The target was the anti-anti-sigma factor from an unclassified Streptomyces.

Target sequence: MTDAPPARILRLSSTLIGPDALKITVRGELDVDSAPEFQDAVAEQLTAHAGLRSLHVDCGGLALCDSMGLSALLMVHRRTSTLGVRLHLEERPPALDRLLTVTGTLEHLTAPPVPPRLPLH

Starting nanobody, numbered sequentially rather than by an antibody scheme: QVQLVETGGGLVQAGGSLRLSCATSGFSISSRGMGWYRQAPGKERELVASINIYGSTNYADSVKGRFTISRDNAKNTISLEMNSLKPDDTAVYYCNIVYGKHLVEENWGQGTQVTVSS

Backbone model:
Amino acid sequence: MTDAPPARILRLSSTLIGPDALKITVRGELDVDSAPEFQDAVAEQLTAHAGLRSLHVDCGGLALCDSMGLSALLMVHRRTSTLGVRLHLEERPPALDRLLTVTGTLEHLTAPPVPPRLPLH
Amino acid sequence: QVQLVETGGGLVQAGGSLRLSCATSGFSISSRGMGWYRQAPGKERELVASINIYGSTNYADSVKGRFTISRDNAKNTISLEMNSLKPDDTAVYYCNIVYGKHLVEENWGQGTQVTVSS
């Protein structure tokens, strides 16, 4: 059995998980070689799905995310923010959380919109 | 909660016709491009027909002129009219949202079997 893709090859899949919620699952390595493919895939989905309110990126299968992978996530975040689509980065491996922490991007990429906190209403 | 239910398959003689139907729930097809895929034994699933939100259609070369996709947004259904069927059209047929070329679709219905005998 030799036809399985190498674990490092970027593999993307998708499904609607609600009427206006799309999930993209990311497996493999997100780096300089694969970041353009990831960005293009997200852009294609945001164009193809009218009226999305949220995009959920399941990161549980990421084997690697380097600084170029981080740059791709930041660009995706900018695009979803411009379109009013809430980005959720889910199932983040510990290494990704560490990268986001040391670069100071964790809150930017993962904070929800200001939640309804008591008394700010 | 997103569900796709395919019906209308069956056994037909070569040259025959079938009409497949796909009932969807949990989302509105009016805001999504939709398609019919098929998977023959031992083969990868392939897109055979698609229809965008404006009604523009595309077909795989192997079915062009023989198959017609349509959408009924009010009923949340899509259909595939299959004419001049050939044994090579034998497959399980599935409907889904068309997610584009970069992604593999994750959520599938059970499909409907089409068998074309010679």

All structures and binding effects described here were predicted by computation, and none was measured in an experiment.

## Design 1: K101Y

The CDR3 mutation K101Y was predicted to be damaging. It exchanged a flexible, positively charged side chain for an aromatic one, but neither version of the binder could be placed reliably on the target, so no contact explained the result. The starting nanobody remained the parent sequence.

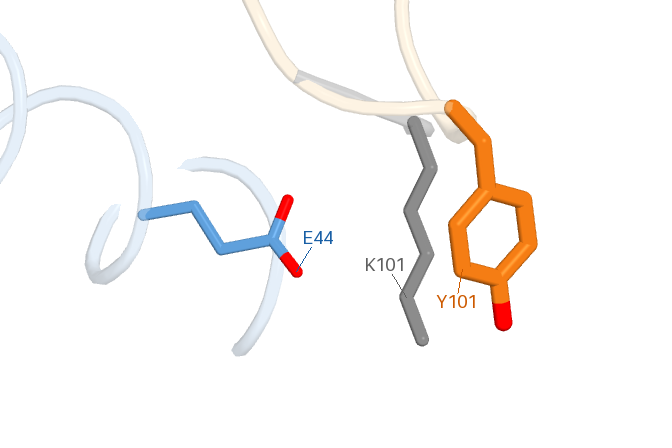
K101Y beside target Glu44, with the old side chain in gray, the new one in orange and the target residue in blue. Here and below, any dashes link polar atoms that lie close in one sampled model; the text counts only contacts that most of the models share.

## Design 2: L103S and V104S

Together, L103S and V104S in CDR3 were inferior to the parent sequence by the score, and both were discarded. Two hydrophobic side chains became small and polar, but the binding mode was still uncertain, and neither mutation could be blamed individually.

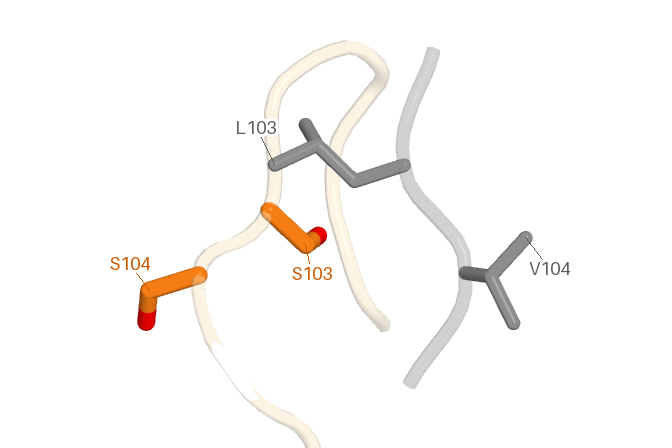
L103S and V104S, with the old binder laid onto the new pose and no target residue near enough to draw.

## Design 3: S31N

S31N, in CDR1, was expected to enhance affinity. The binder now took up a well-defined position, in which Asn31 formed a hydrogen bond to the backbone of target Ala50. Asparagine reaches farther than serine, which may have helped the loop find this partner. The design became the parent sequence.

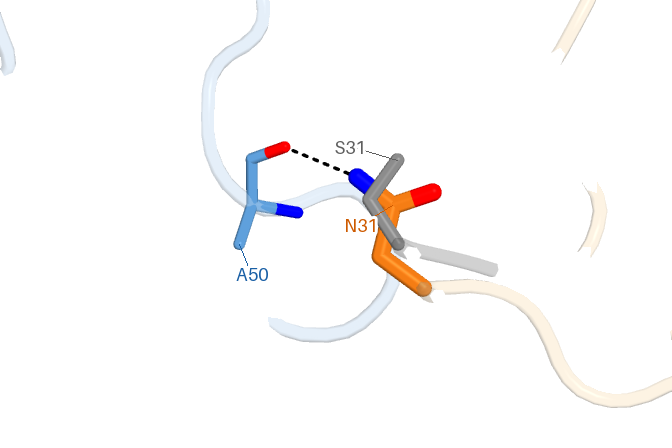
S31N with target Ala50.

## Design 4: I97K

The prediction for I97K, in CDR3, was a large loss of affinity. Ile97 had rested against target Leu16 and His49, whereas the lysine variant had no dependable placement. Burying a charge beside a leucine was probably costly, and Ile97 was kept.

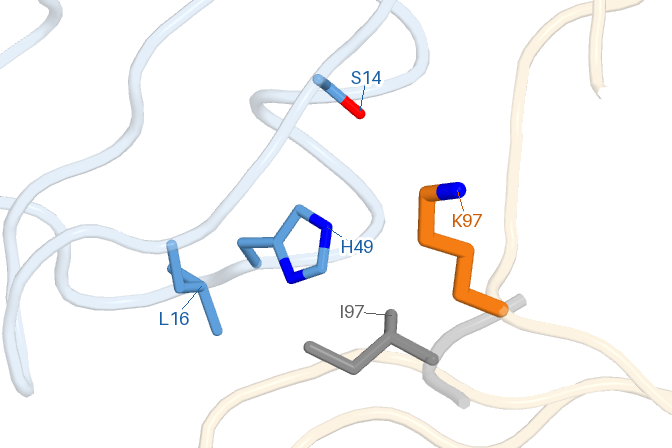
I97K with target Ser14, Leu16 and His49.

## Design 5: E105H

By the score, the CDR3 mutation E105H was inferior, and it was not adopted. Glu105 had only grazed target Ser14 and Thr15, yet with histidine the modelled complex became uncertain. Such marginal contacts did not account for the decline.

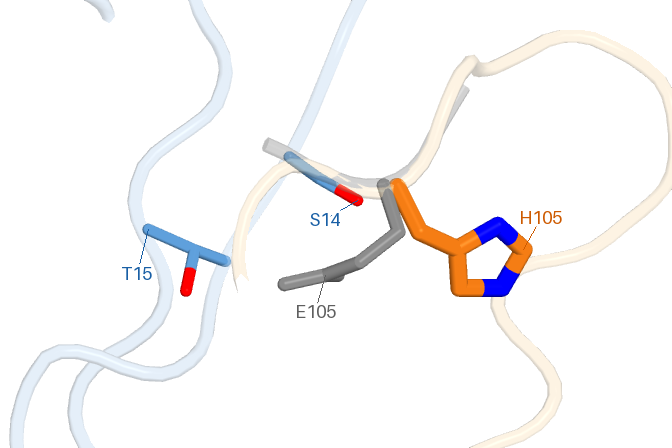
E105H near target Ser14 and Thr15.

## Design 6: R32Y and K101R

Combining R32Y in CDR1 with K101R in CDR3 was predicted to be advantageous. Arg32 had lain against target Leu16 and hydrogen-bonded to His49 and the Pro19 backbone. Tyr32 gave up the bond to His49 but kept the other contacts, packed against target His49, Gly51 and Leu52, and bonded to the Gly51 backbone. A ring tipped with a hydroxyl suits such a mixture of nonpolar surface and exposed backbone.

Lys101 had scarcely reached target Glu44, while Arg101 formed a salt bridge with it. Elsewhere, binder Phe27 met target Pro19, and binder Asn31 traded its earlier bond for main-chain pairing with Ala50 and Gly51. Binder Tyr99 lost hydrogen bonds to target Leu16 and Gln45. Both mutations entered the parent sequence, although their contributions could not be separated.

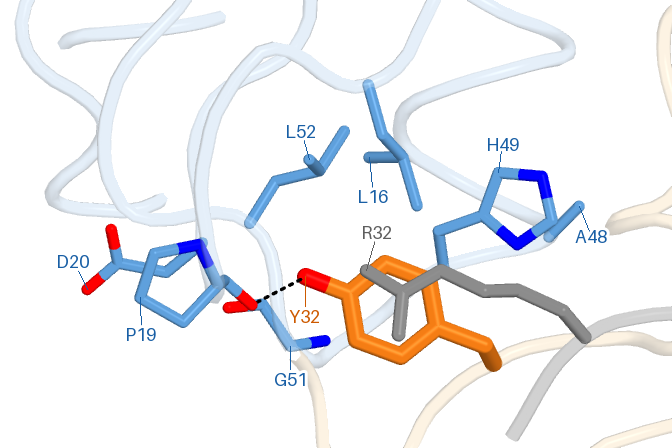
R32Y among target Leu16, Pro19, Asp20, Ala48, His49, Gly51 and Leu52.

## Design 7: L103N

L103N, in CDR3, was expected to reduce affinity sharply. Leu103 had nestled among target Leu12, Ser13, Ser14, Ala41 and Gln45, and without it the binder could not be positioned with confidence. Asparagine is close to leucine in size but polar, suggesting that this site needed hydrophobic contact. Leucine stayed.

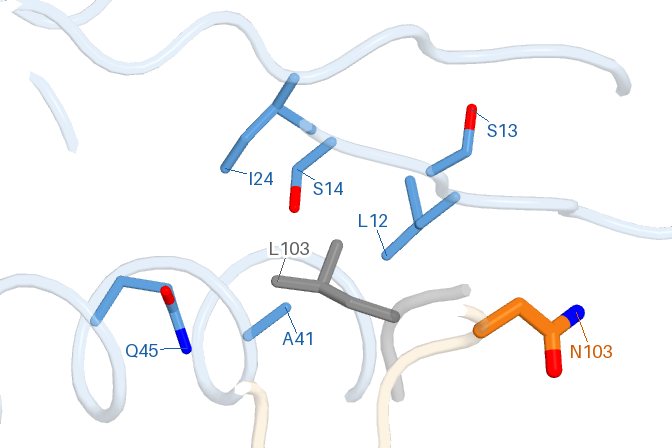
L103N, with the variant laid onto the parent's pose, near target Leu12, Ser13, Ser14, Ile24, Ala41 and Gln45.

## Design 8: Y32K

The CDR1 mutation Y32K was far inferior by the score and was rejected. Tyr32 had spanned target Leu16, His49, Gly51 and Leu52, but lysine left the binding mode unresolved. A narrow, charged chain presumably could not replace the broad face of the ring.

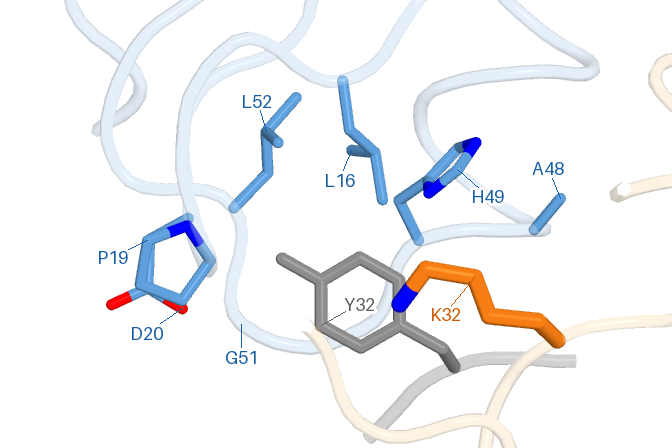
Y32K with target Leu16, Pro19, Asp20, Ala48, His49, Gly51 and Leu52.

## Design 9: N31I

Lower affinity was predicted for N31I in CDR1. Ile31 touched target Asp20 and Gly51 but lacked the main-chain hydrogen bonds that Asn31 had made to Ala50 and Gly51. Its neighbor Tyr32 also lost hold of target Gly51. The branched side chain may have shifted the loop, since a mutation can disturb even bonds made by backbone atoms. Asn31 was retained.

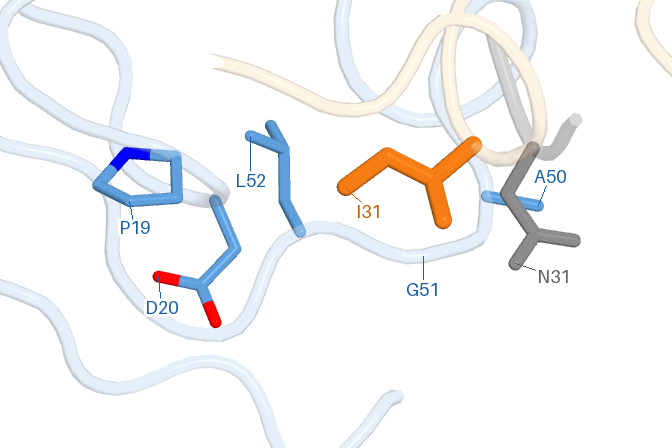
N31I with target Pro19, Asp20, Ala50, Gly51 and Leu52.

## Design 10: E106T

E106T, in CDR3, was predicted to be highly damaging. Glu106 had packed along target Ser13 and Ser14, hydrogen-bonding to the first and pairing backbones with the second. No reliable complex emerged with threonine, which was perhaps too short to make the same polar contacts and also lacked the charge. The parent sequence was unchanged.

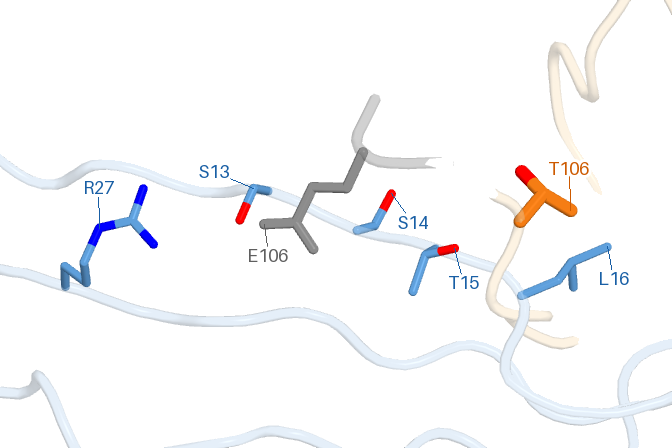
E106T, with the variant laid onto the parent's pose, near target Ser13, Ser14, Thr15, Leu16 and Arg27.

## Design 11: F27P

With F27P in CDR1, the design was inferior by the score. Phe27 had covered target Leu16 and Pro19, whereas proline met Leu16 and Gly18. Binder Tyr99 gained contacts with target Leu16, Leu22 and Gln45, but binder Asn31 lost its pairing with Ala50 and Gly51. Proline restricts the backbone and may have distorted CDR1, and the mutation was dropped.

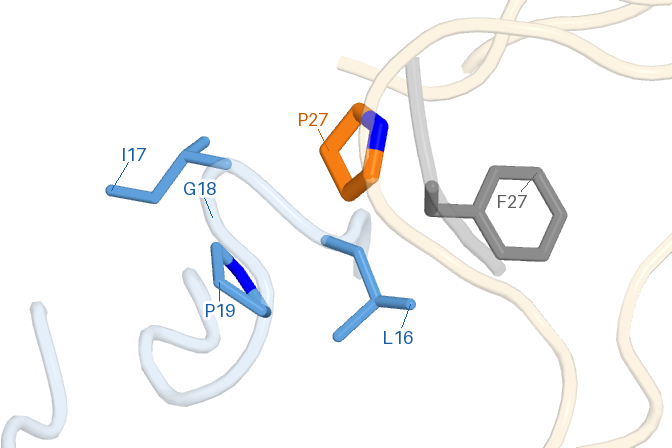
F27P, with the old binder laid onto the new pose, near target Leu16, Ile17, Gly18 and Pro19.

## Design 12: G33A

G33A, in CDR1, was expected to enhance affinity greatly. Alanine preserved the hydrogen bonds from the glycine backbone to target Ala48 and His49 while adding packing against Ala48. Binder Tyr99 recovered its bonds to target Leu16 and Gln45, and binder Val104 replaced Leu103 against target Ser13. The added methyl group probably filled a small gap and may also have steadied the backbone. This design became the parent sequence.

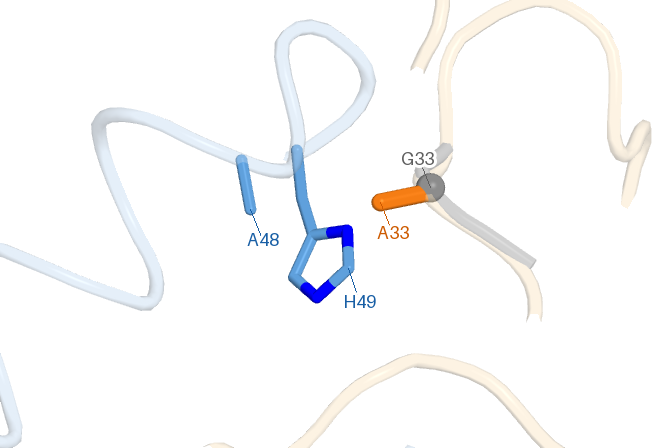
G33A beside target Ala48 and His49.

## Design 13: V98A

The CDR3 mutation V98A was predicted to be severely damaging and was not kept. The Val98 backbone had bonded to target Gln45 and His49, and only the His49 bond survived. Binder Leu103 moved from target Ser14 and Ile24 toward Ser13, while framework Val2 lost target Gly18. Because valine had contacted the target through its backbone, its side chain probably served to support the shape of the loop.

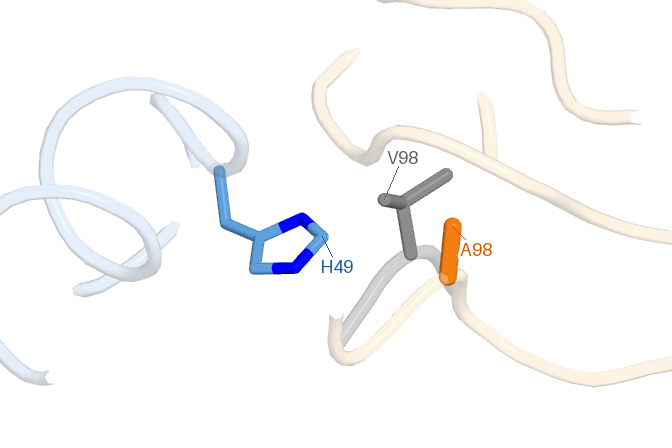
V98A with target His49.

## Design 14: A33I and L103M

A large reduction in affinity was expected from A33I in CDR1 together with L103M in CDR3. Ile33 still touched target Ala48 but lost the backbone bonds to Ala48 and His49, and binder Asn31 lost its bond to target Gly51. Met103 kept most of leucine's partners, exchanging target Ser14 for Ser13. Crowding at position 33 was a plausible cause, but neither mutation was tested alone. Both were discarded.

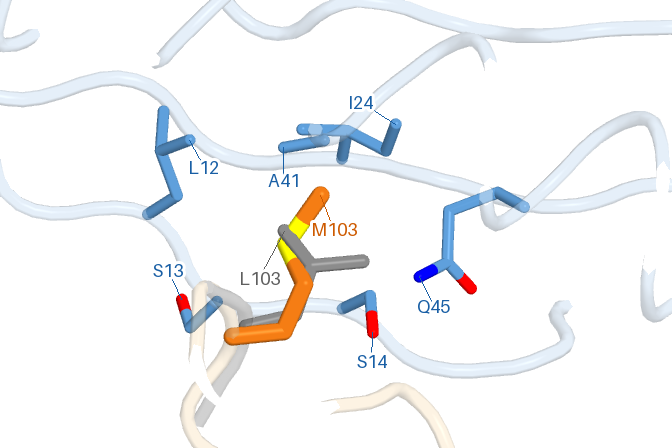
L103M among target Leu12, Ser13, Ser14, Ile24, Ala41 and Gln45.

## Design 15: I97H

I97H, in CDR3, was markedly inferior by the score. Histidine kept isoleucine's contacts with target Leu16 and His49, reached Leu22 and hydrogen-bonded to Ser14. However, binder Asn31 lost its pairing with target Ala50 and Gly51, and CDR1 made new bonds to the target backbone at Gly18 and Pro19. As with lysine, a polar side chain seemed to fit this site poorly, despite the added contacts. Ile97 remained.

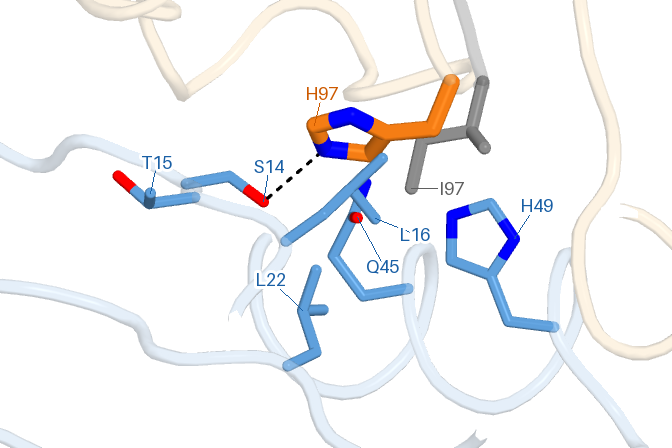
I97H with target Ser14, Thr15, Leu16, Leu22, Gln45 and His49.

## Design 16: E105G

E105G, in CDR3, was predicted to be advantageous and was adopted. In the parent sequence, Glu105 now lay against target Thr15 and hydrogen-bonded to it, whereas glycine merely brushed Ser14. Binder Val2 also lost target Gly18, and binder Tyr99 lost its bond to Leu16, so these changes did not explain the gain. Glycine may have relaxed the loop in a way that neither glutamate nor histidine could.

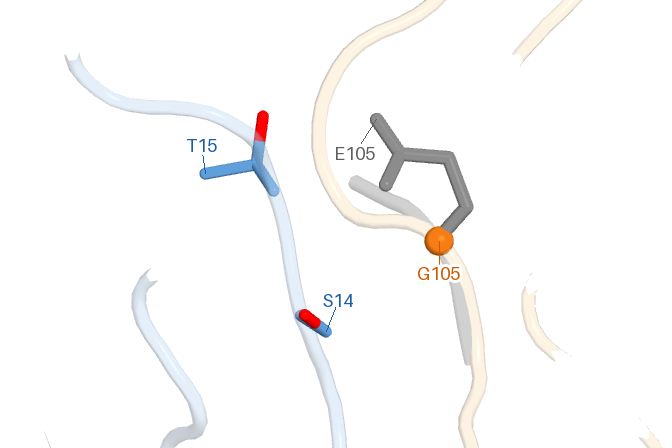
E105G near target Ser14 and Thr15.

## The resulting binder

Design 16 was the best overall and far superior to the starting nanobody by the score. It carried S31N, R32Y, G33A, K101R and E105G, and its interface was predicted with confidence.

Final sequence: QVQLVETGGGLVQAGGSLRLSCATSGFSISNYAMGWYRQAPGKERELVASINIYGSTNYADSVKGRFTISRDNAKNTISLEMNSLKPDDTAVYYCNIVYGRHLVGENWGQGTQVTVSS

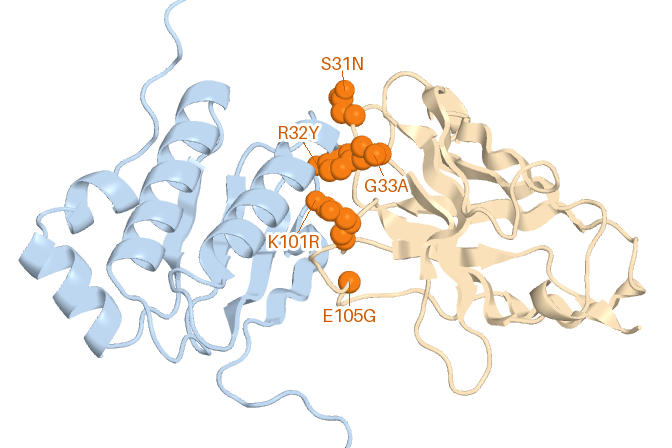
The final complex, with the target in pale blue, the binder in pale orange and side chains that differ from the start as orange spheres.

The predictions favored a binder that combined hydrophobic packing with backbone hydrogen bonds. Binder Val2, Phe27, Tyr32 and Ile97 gathered around target Leu16, with aromatic rings preferred at 27 and 32 and an aliphatic side chain at 97. Binder Leu103 occupied a second nonpolar site formed by target Leu12, Ile24 and Ala41. Asparagine at 31 and a small alanine at 33 supported backbone pairing with target Ala48, Ala50 and Gly51, while binder Val104 and Glu106 paired with the target strand at Leu12 and Ser14.

Complementary charges completed the modelled interface, with binder Arg101 meeting target Glu44 and binder Glu106 meeting target Lys23. Valine at 98 and glycine at 105 were also favored, possibly for their effects on loop shape. The predictions argued against polar replacements for Ile97 or Leu103, lysine at 32, shortening Val98 or Glu106, and mutations that accompanied a loss of CDR1 backbone pairing: proline at 27, isoleucine at 31 and, less certainly, isoleucine at 33.